# Minibinder variants against a uracil-DNA glycosylase-like domain-containing protein

Target, a uracil-DNA glycosylase-like domain-containing protein from Gammaproteobacteria: MVGVGGSNPLVPTRFRRRACRSNYCDKPFFVFASPVSQSVEYAFLKHEYGCMHNADYLGATSPTLILYLPHRPNEMTLDVAALLAANSNHWRKIVTLLAKVACPVESDWRHFRDEVLFRETALCFMPELVQAPCWHWIGGKENLSRFTSLQHNAQHLQAVPGVAIDPQKRLLLTPYPDYRQLSNALVERVRGSLEELRFYHRNDV

Starting minibinder, 75 residues: QMSPEEFVEMAMDQLGLDTSSPARRARYMRAGMRALEEIEREGRPASREEMEDRVEDALIAIDDANDAEDEAAAQ

A model of the two together, with the target as the first chain:
């Protein structure tokens, strides 16, 4: 049995409600598959205007896309500039690729990365899909193997064996996000598929 | 019409590379320009997409080298 759920499934809702349009999201959406012991306690979520972070999650409480990774950054923070300053270039690649995939207007991904990222998207470090009405992106084959309870019917993109999509579960499987394995050309293929699946049509103005 | 240098600069921006260090920016620029020179030496038409891909690959190779240097310095 995983998770500490039930008694605190949502961020305290009486907390000052803040739409995710400012700097952080406040939509109560955390479903933790709690670990087995009290010593594996999920850190209490730090509320800053409707976004959250703890040992397992960083970003919007009502994201459009969650990127699942096996390793946490140093100094987890919702401030992208501060996050990058505390981490190696590896994390710059991760947030850049997340922005390129998630940004509704492809040419605007730099602004999205620097100013919007954790208001619209999130990172998750647990090997279970968060129960949310959003897209789920698992980066890396080894990372995918950690999701032992995940059942899916993801189909590879034609001529791209490293990328698969399950539209019904809104699941995107790719190589681990680095520039070599997830090139701009591959990102374009991913964006094309997400466009066909109406991923970018939720935002609007 | 975009100059070769402007093309490489756009590729650096599109990748989101950290060009705050002048030395690293120069390394990226040299690698991207070398890629464009190689394309020209091949003598066949290259599409904008192929030019972008080749420049991007060259910039990524430098970015990987920068990562390796950072890891070595941290030890």
């Amino acid at each position: 049995m995983v998770g500490v759920g039930g008694s605190n499934p949502l961020v305290p809702t009486r907390f000052r409600r803040r739409a995710c349009r400012s700097n952080y999201c406040d939509k109560p959406f955390f479903v933790f598959a709690s670990p087995v012991s009290q010593s594996v306690e999920y850190a209490f979520l730090k509320h800053e205007y409707g976004c959250m972070h703890n040992a397992d999650y960083l970003g919007a409480t009502s994201p459009t896309l969650i990127l699942y990774l096996p390793h946490r950054p140093n100094e987890m923070t919702l401030d992208v500039a501060a996050l990058l300053a505390a981490n190696s270039n590896h994390w710059r690649k991760i947030v850049t690729l997340l922005a390129k995939v998630a940004c509704p207007v492809e040419s605007d991904w730099r602004h999205f990365r620097d100013e919007v990222l954790f208001r619209e998207t999130a990172l998750c470090f647990m090997p279970e899909l968060v129960q949310a009405p959003c897209w789920h992106w698992i980066g890396g084959k080894e990372n995918l193997s950690r999701f032992t309870s995940l059942q899916h019917n993801a189909q590879h993109l034609q001529a791209v064996p490293g990328v698969a999509i399950d539209p019904q579960k809104r699941l995107l499987l790719t190589p681990y996000p680095d520039y070599r394995q997830l090139s701009n050309a591959l990102v374009e293929r991913v964006r094309g598929s997400l466009e066909e699946l109406r991923f970018y049509h939720r935002n609007d103005v | 019409q975009m100059s070769p240098e402007e093309f490489v600069e756009m590729a650096m921006d599109q990748l989101g590379l950290d060009t705050s260090s002048p030395a690293r920016r120069a390394r990226y620029m040299r690698a991207g320009m070398r890629a464009l020179e190689e394309i020209e030496r091949e003598g066949r038409p290259a599409s904008r997409e192929e030019m972008e891909d080749r420049v991007e690959d060259a910039l990524i190779a430098i970015d990987d080298a920068n990562d390796a240097e950072d890891e070595a310095a941290a030890q």

The target site was rich in basic residues. Binder helix 1 and the following loop met the target's Arg92, Lys100, Arg110 and Tyr179, while helix 3 lay against its Asn89, Lys93, Tyr179, Arg180 and Asn184. The structures and binding effects described here, however plausible, were computed and not measured.

Each step made one mutation in the incumbent, the best binder up to that point.

## Helix 1

D13I likely made the binder a looser one than the starting design. Binder Asp13 had formed a salt bridge and a backbone hydrogen bond with target Arg110, and the variant could not be placed reliably. Losing the charge pair was a plausible cause.

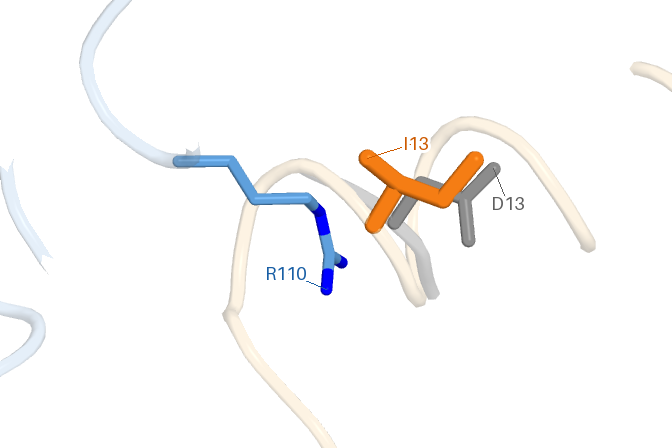
D13I overlaid on the earlier pose, with the old side chain in gray, the new one in orange and target Arg110 in blue. Throughout, dashed lines are the polar contacts of just the one model drawn; the text goes by what most predictions agree on, which may be fewer bonds.

L15S was modeled next and appeared to leave binding about the same. Serine kept leucine's backbone hydrogen bond to target Tyr179, suggesting that the main chain mattered more here than the side chain. Leu15 stayed in the incumbent.

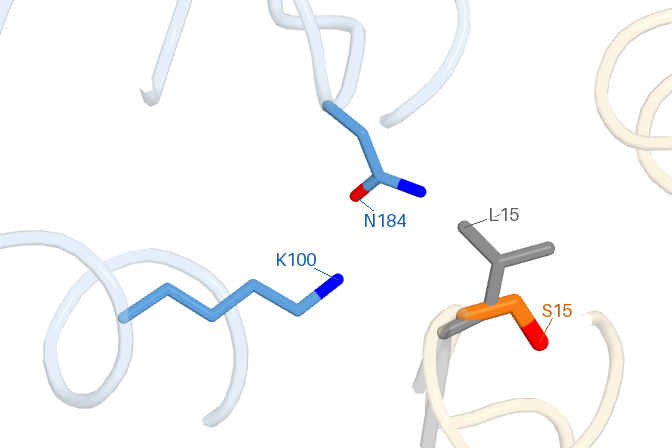
L15S with target Lys100 and Asn184.

Carrying Q14F, the binder formed a weaker predicted interaction than the incumbent. Its Gln14 had made a backbone hydrogen bond to target Lys100, whereas phenylalanine gave no dependable pose. The bulky ring may have hindered that close approach, and it was not kept.

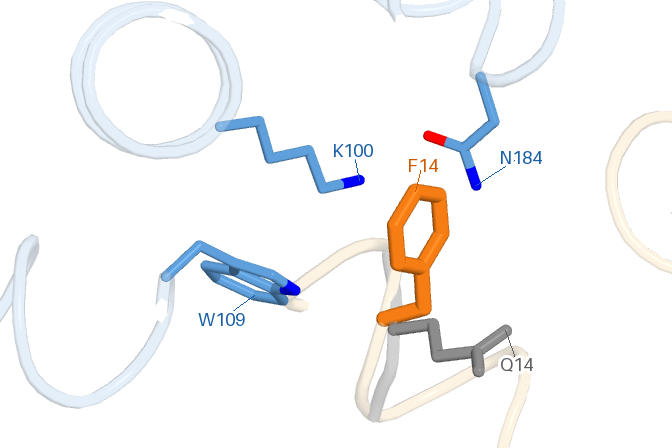
Q14F laid onto the earlier pose, with target Lys100, Trp109 and Asn184.

## The acidic face of helix 3

With D67L engineered in, the binder was expected to be a looser partner, and the incumbent stood. Binder Asp67 had rested against target Asn89, hydrogen-bonded to it and paired with target Lys93. Leucine can make neither polar interaction, which may explain why the variant's placement was uncertain.

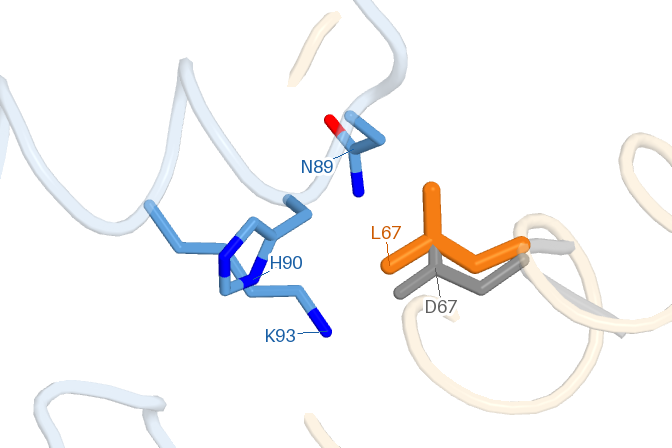
D67L on the earlier pose, beside target Asn89, His90 and Lys93.

D63Y gave a looser binder by prediction and was dropped. Binder Asp63 had also made a hydrogen bond to target Asn89 and a salt bridge with target Lys93. No convincing complex emerged with tyrosine, possibly through lost charge, added bulk or both.

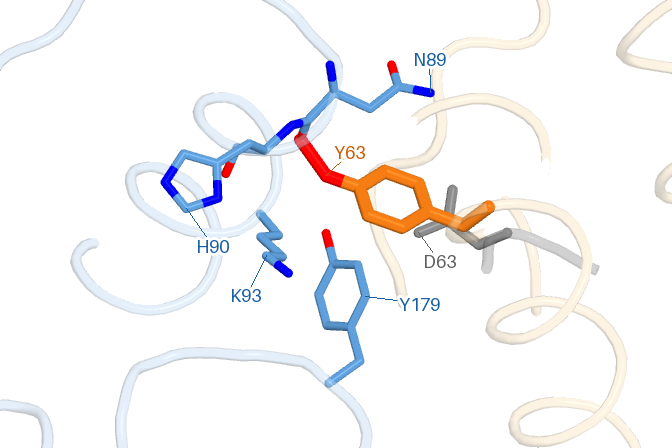
D63Y among target Asn89, His90, Lys93 and Tyr179.

When D64N was modeled, binding appeared roughly unchanged, and the mutation was not adopted. Binder Asp64 had formed salt bridges with target Lys93 and Arg180. Asparagine instead lay against target Tyr179 and Arg180 and hydrogen-bonded to the latter's backbone.

The pose also shifted. Binder Gln14 gained a backbone hydrogen bond to target Arg113, and binder Glu56 a salt bridge with target Arg110. Binder Asp57 replaced Glu56 in hydrogen-bonding to target Asn184, while binder Asp18 left target Arg92. The gains may have offset the losses.

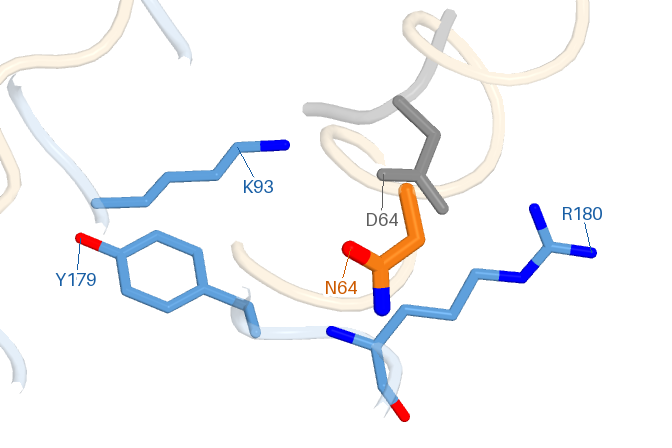
D64N with target Lys93, Tyr179 and Arg180.

## Around target Tyr179

With I60F, the computed interaction was weaker than the incumbent's. Binder Ile60 had nestled against target Tyr179 and Arg180, and the variant found no well-defined position. The rigid ring perhaps fitted that space poorly, and isoleucine was retained.

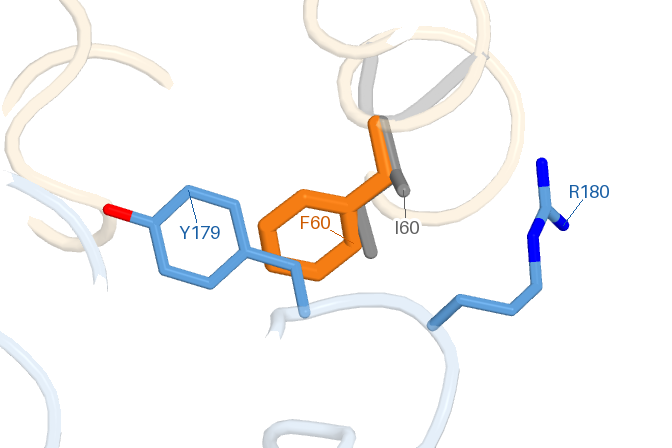
I60F superimposed on the earlier pose, with target Tyr179 and Arg180.

Once L15F was introduced, the target was predicted to find the binder an essentially unchanged partner. Phenylalanine preserved the backbone hydrogen bond to target Tyr179 and added packing against it and target Asn184. Binder Leu17 also reached Tyr179. The extra contact brought no evident benefit, so the incumbent remained.

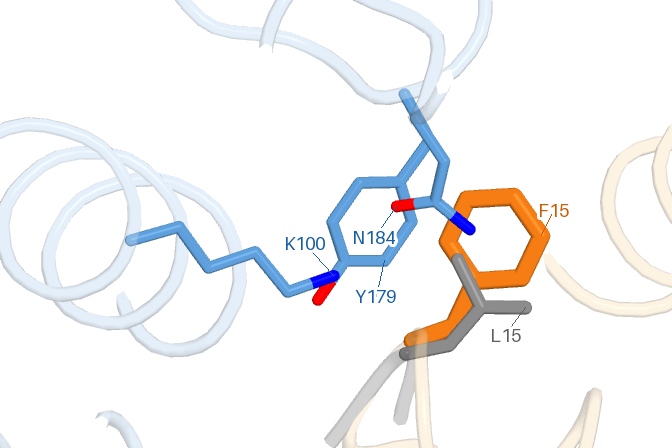
L15F beside target Lys100, Tyr179 and Asn184.

D63T likely loosened binding and was set aside. The aspartate's links to target Asn89 and Lys93 gave way to an unresolved binding mode. Since small threonine and large tyrosine both fared worse, the missing carboxylate seemed a better explanation than size.

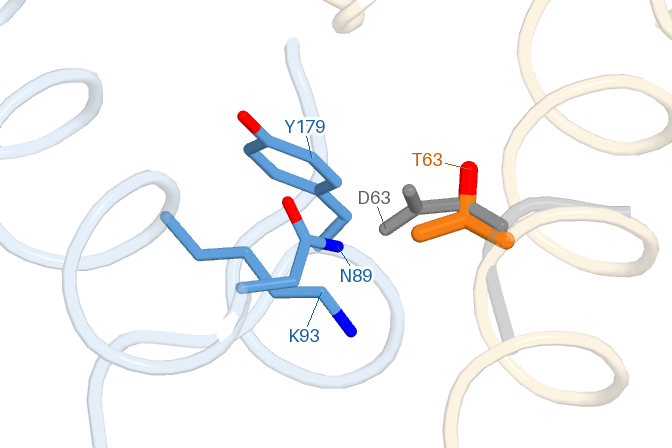
D63T placed on the earlier pose, with target Asn89, Lys93 and Tyr179.

The next step modeled I60M, which appeared to impair binding and was discarded. Isoleucine had sat against target Tyr179 and Arg180, but methionine yielded no trustworthy arrangement. Taken with I60F, this suggested that the position needed isoleucine's compact, branched shape as well as its hydrophobicity.

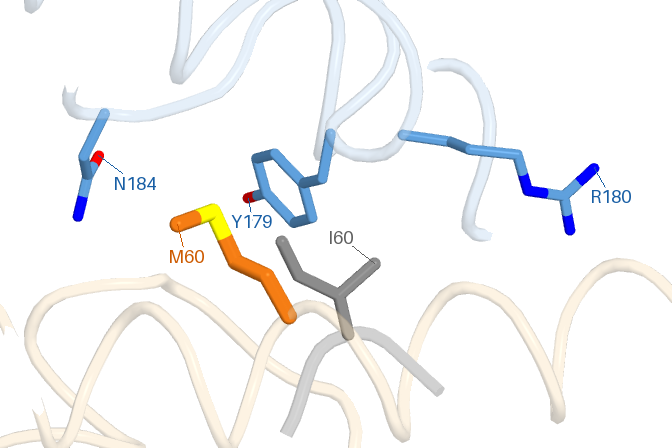
I60M with target Tyr179, Arg180 and Asn184.

## The loop and helix 3

Bearing D18Q, the binder was predicted to interact more weakly than the incumbent, which was kept. Its loop residue Asp18 had touched target Arg92, and the glutamine variant could not be positioned with confidence. No salt bridge had been seen there, though longer-range attraction to the arginine may have helped.

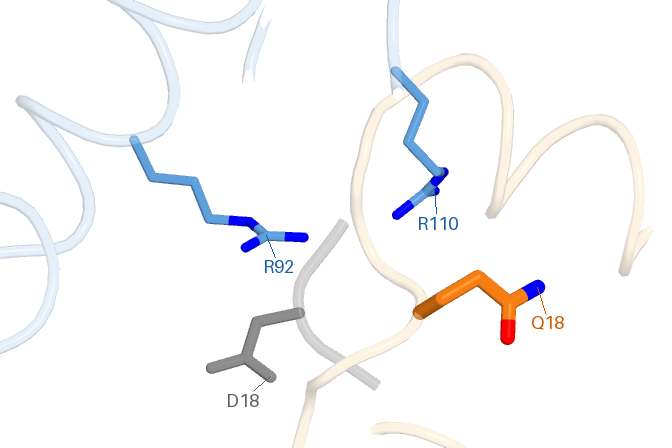
D18Q overlaid on the earlier pose, near target Arg92 and Arg110.

Building in D67N gave the target a looser predicted partner, so the aspartate stayed. In principle asparagine could still hydrogen-bond to target Asn89, yet its pose was unreliable. Like leucine, it lacked the charge for a salt bridge with target Lys93, probably the important loss in both variants.

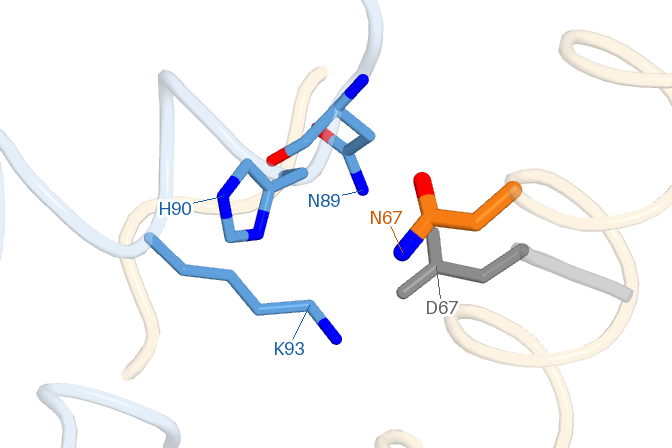
D67N with target Asn89, His90 and Lys93.

D53K made the binder tighter by prediction, and the variant became the incumbent. Neither aspartate nor lysine at this helix 3 position kept a lasting contact with the target. Binder Leu17 settled against target Tyr179, but it had done so with L15F to no advantage, so the contacts did not explain the gain.

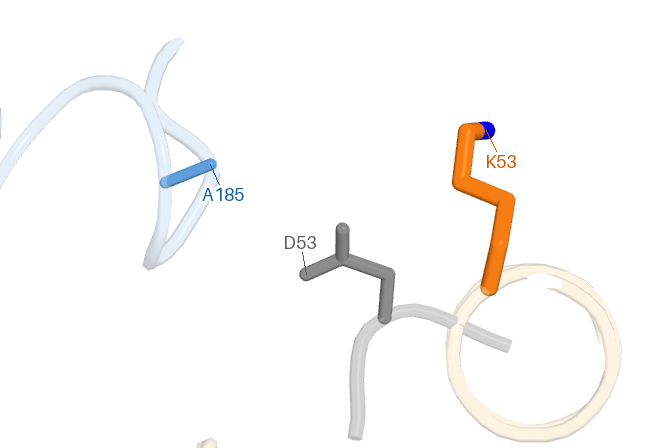
D53K with target Ala185.

## Where helix 1 meets the loop

G16D, modeled on the D53K incumbent, appeared to enhance binding and was carried forward. Binder Gly16 had offered only a backbone hydrogen bond to target Arg92. Aspartate kept it, formed salt bridges with the target's Arg92, Arg110 and Arg113, and leaned on its Trp109. Placing a negative charge among these arginines was the likely benefit.

Target Arg92 also gained a backbone hydrogen bond with binder Leu15 and a salt bridge with binder Asp63, while losing touch with binder Asp18. Binder Glu56 gained packing against target Asn184, and binder Leu17 left target Tyr179.

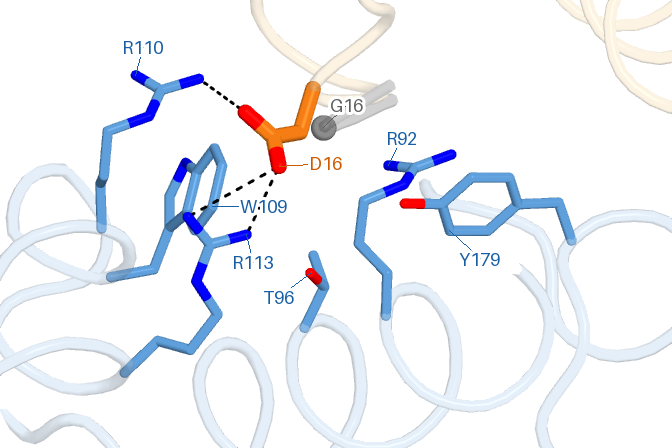
G16D among target Arg92, Thr96, Trp109, Arg110, Arg113 and Tyr179.

Carrying Q14S, the binder formed a stronger predicted interaction than the incumbent and replaced it. Serine retained glutamine's backbone hydrogen bond to target Lys100 and added a hydrogen bond to target Asn184, while binder Asp16 gained packing against target Arg92. Alongside Q14F, this suggested a confined spot suited to a small polar side chain.

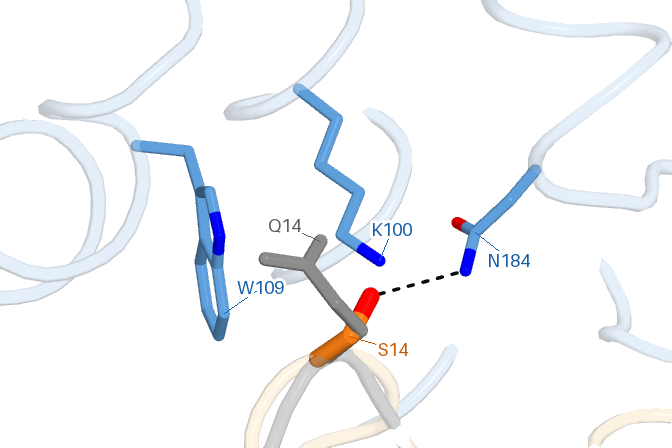
Q14S with target Lys100, Trp109 and Asn184.

## The whole interface

The best design combined D53K, G16D and Q14S. It ranked far above the start, and its interface was predicted with confidence.

Final sequence: QMSPEEFVEMAMDSLDLDTSSPARRARYMRAGMRALEEIEREGRPASREEMEKRVEDALIAIDDANDAEDEAAAQ

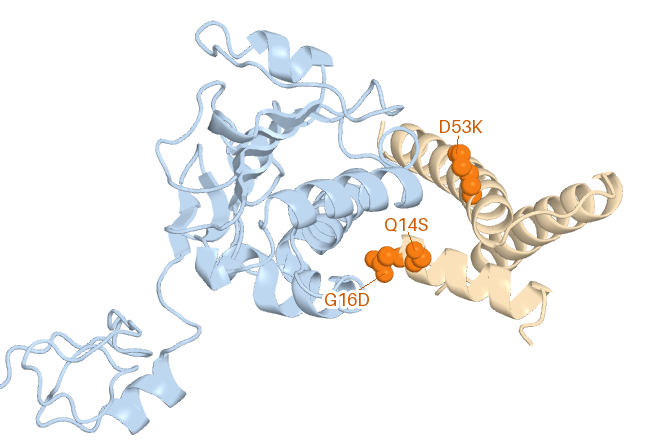
The final complex, with the target in pale blue, the binder in pale orange and the side chains changed by Q14S, G16D and D53K as orange spheres.

The predictions favored acidic binder side chains placed against the target's basic ones. Binder Asp13 and Asp16 served the arginine cluster, and binder Asp63 and Asp67 engaged target Asn89 and Lys93. They also favored isoleucine at binder position 60 against target Tyr179, a small hydrogen-bonding residue at 14 and, for unclear reasons, lysine at 53.

Binder position 15 tolerated both serine and phenylalanine, and position 64 accepted asparagine with a shifted pose. The changes to avoid, by these predictions, were removing the charge at 13, 18, 63 or 67, putting a bulky ring at 14, and exchanging Ile60 for a longer or aromatic side chain.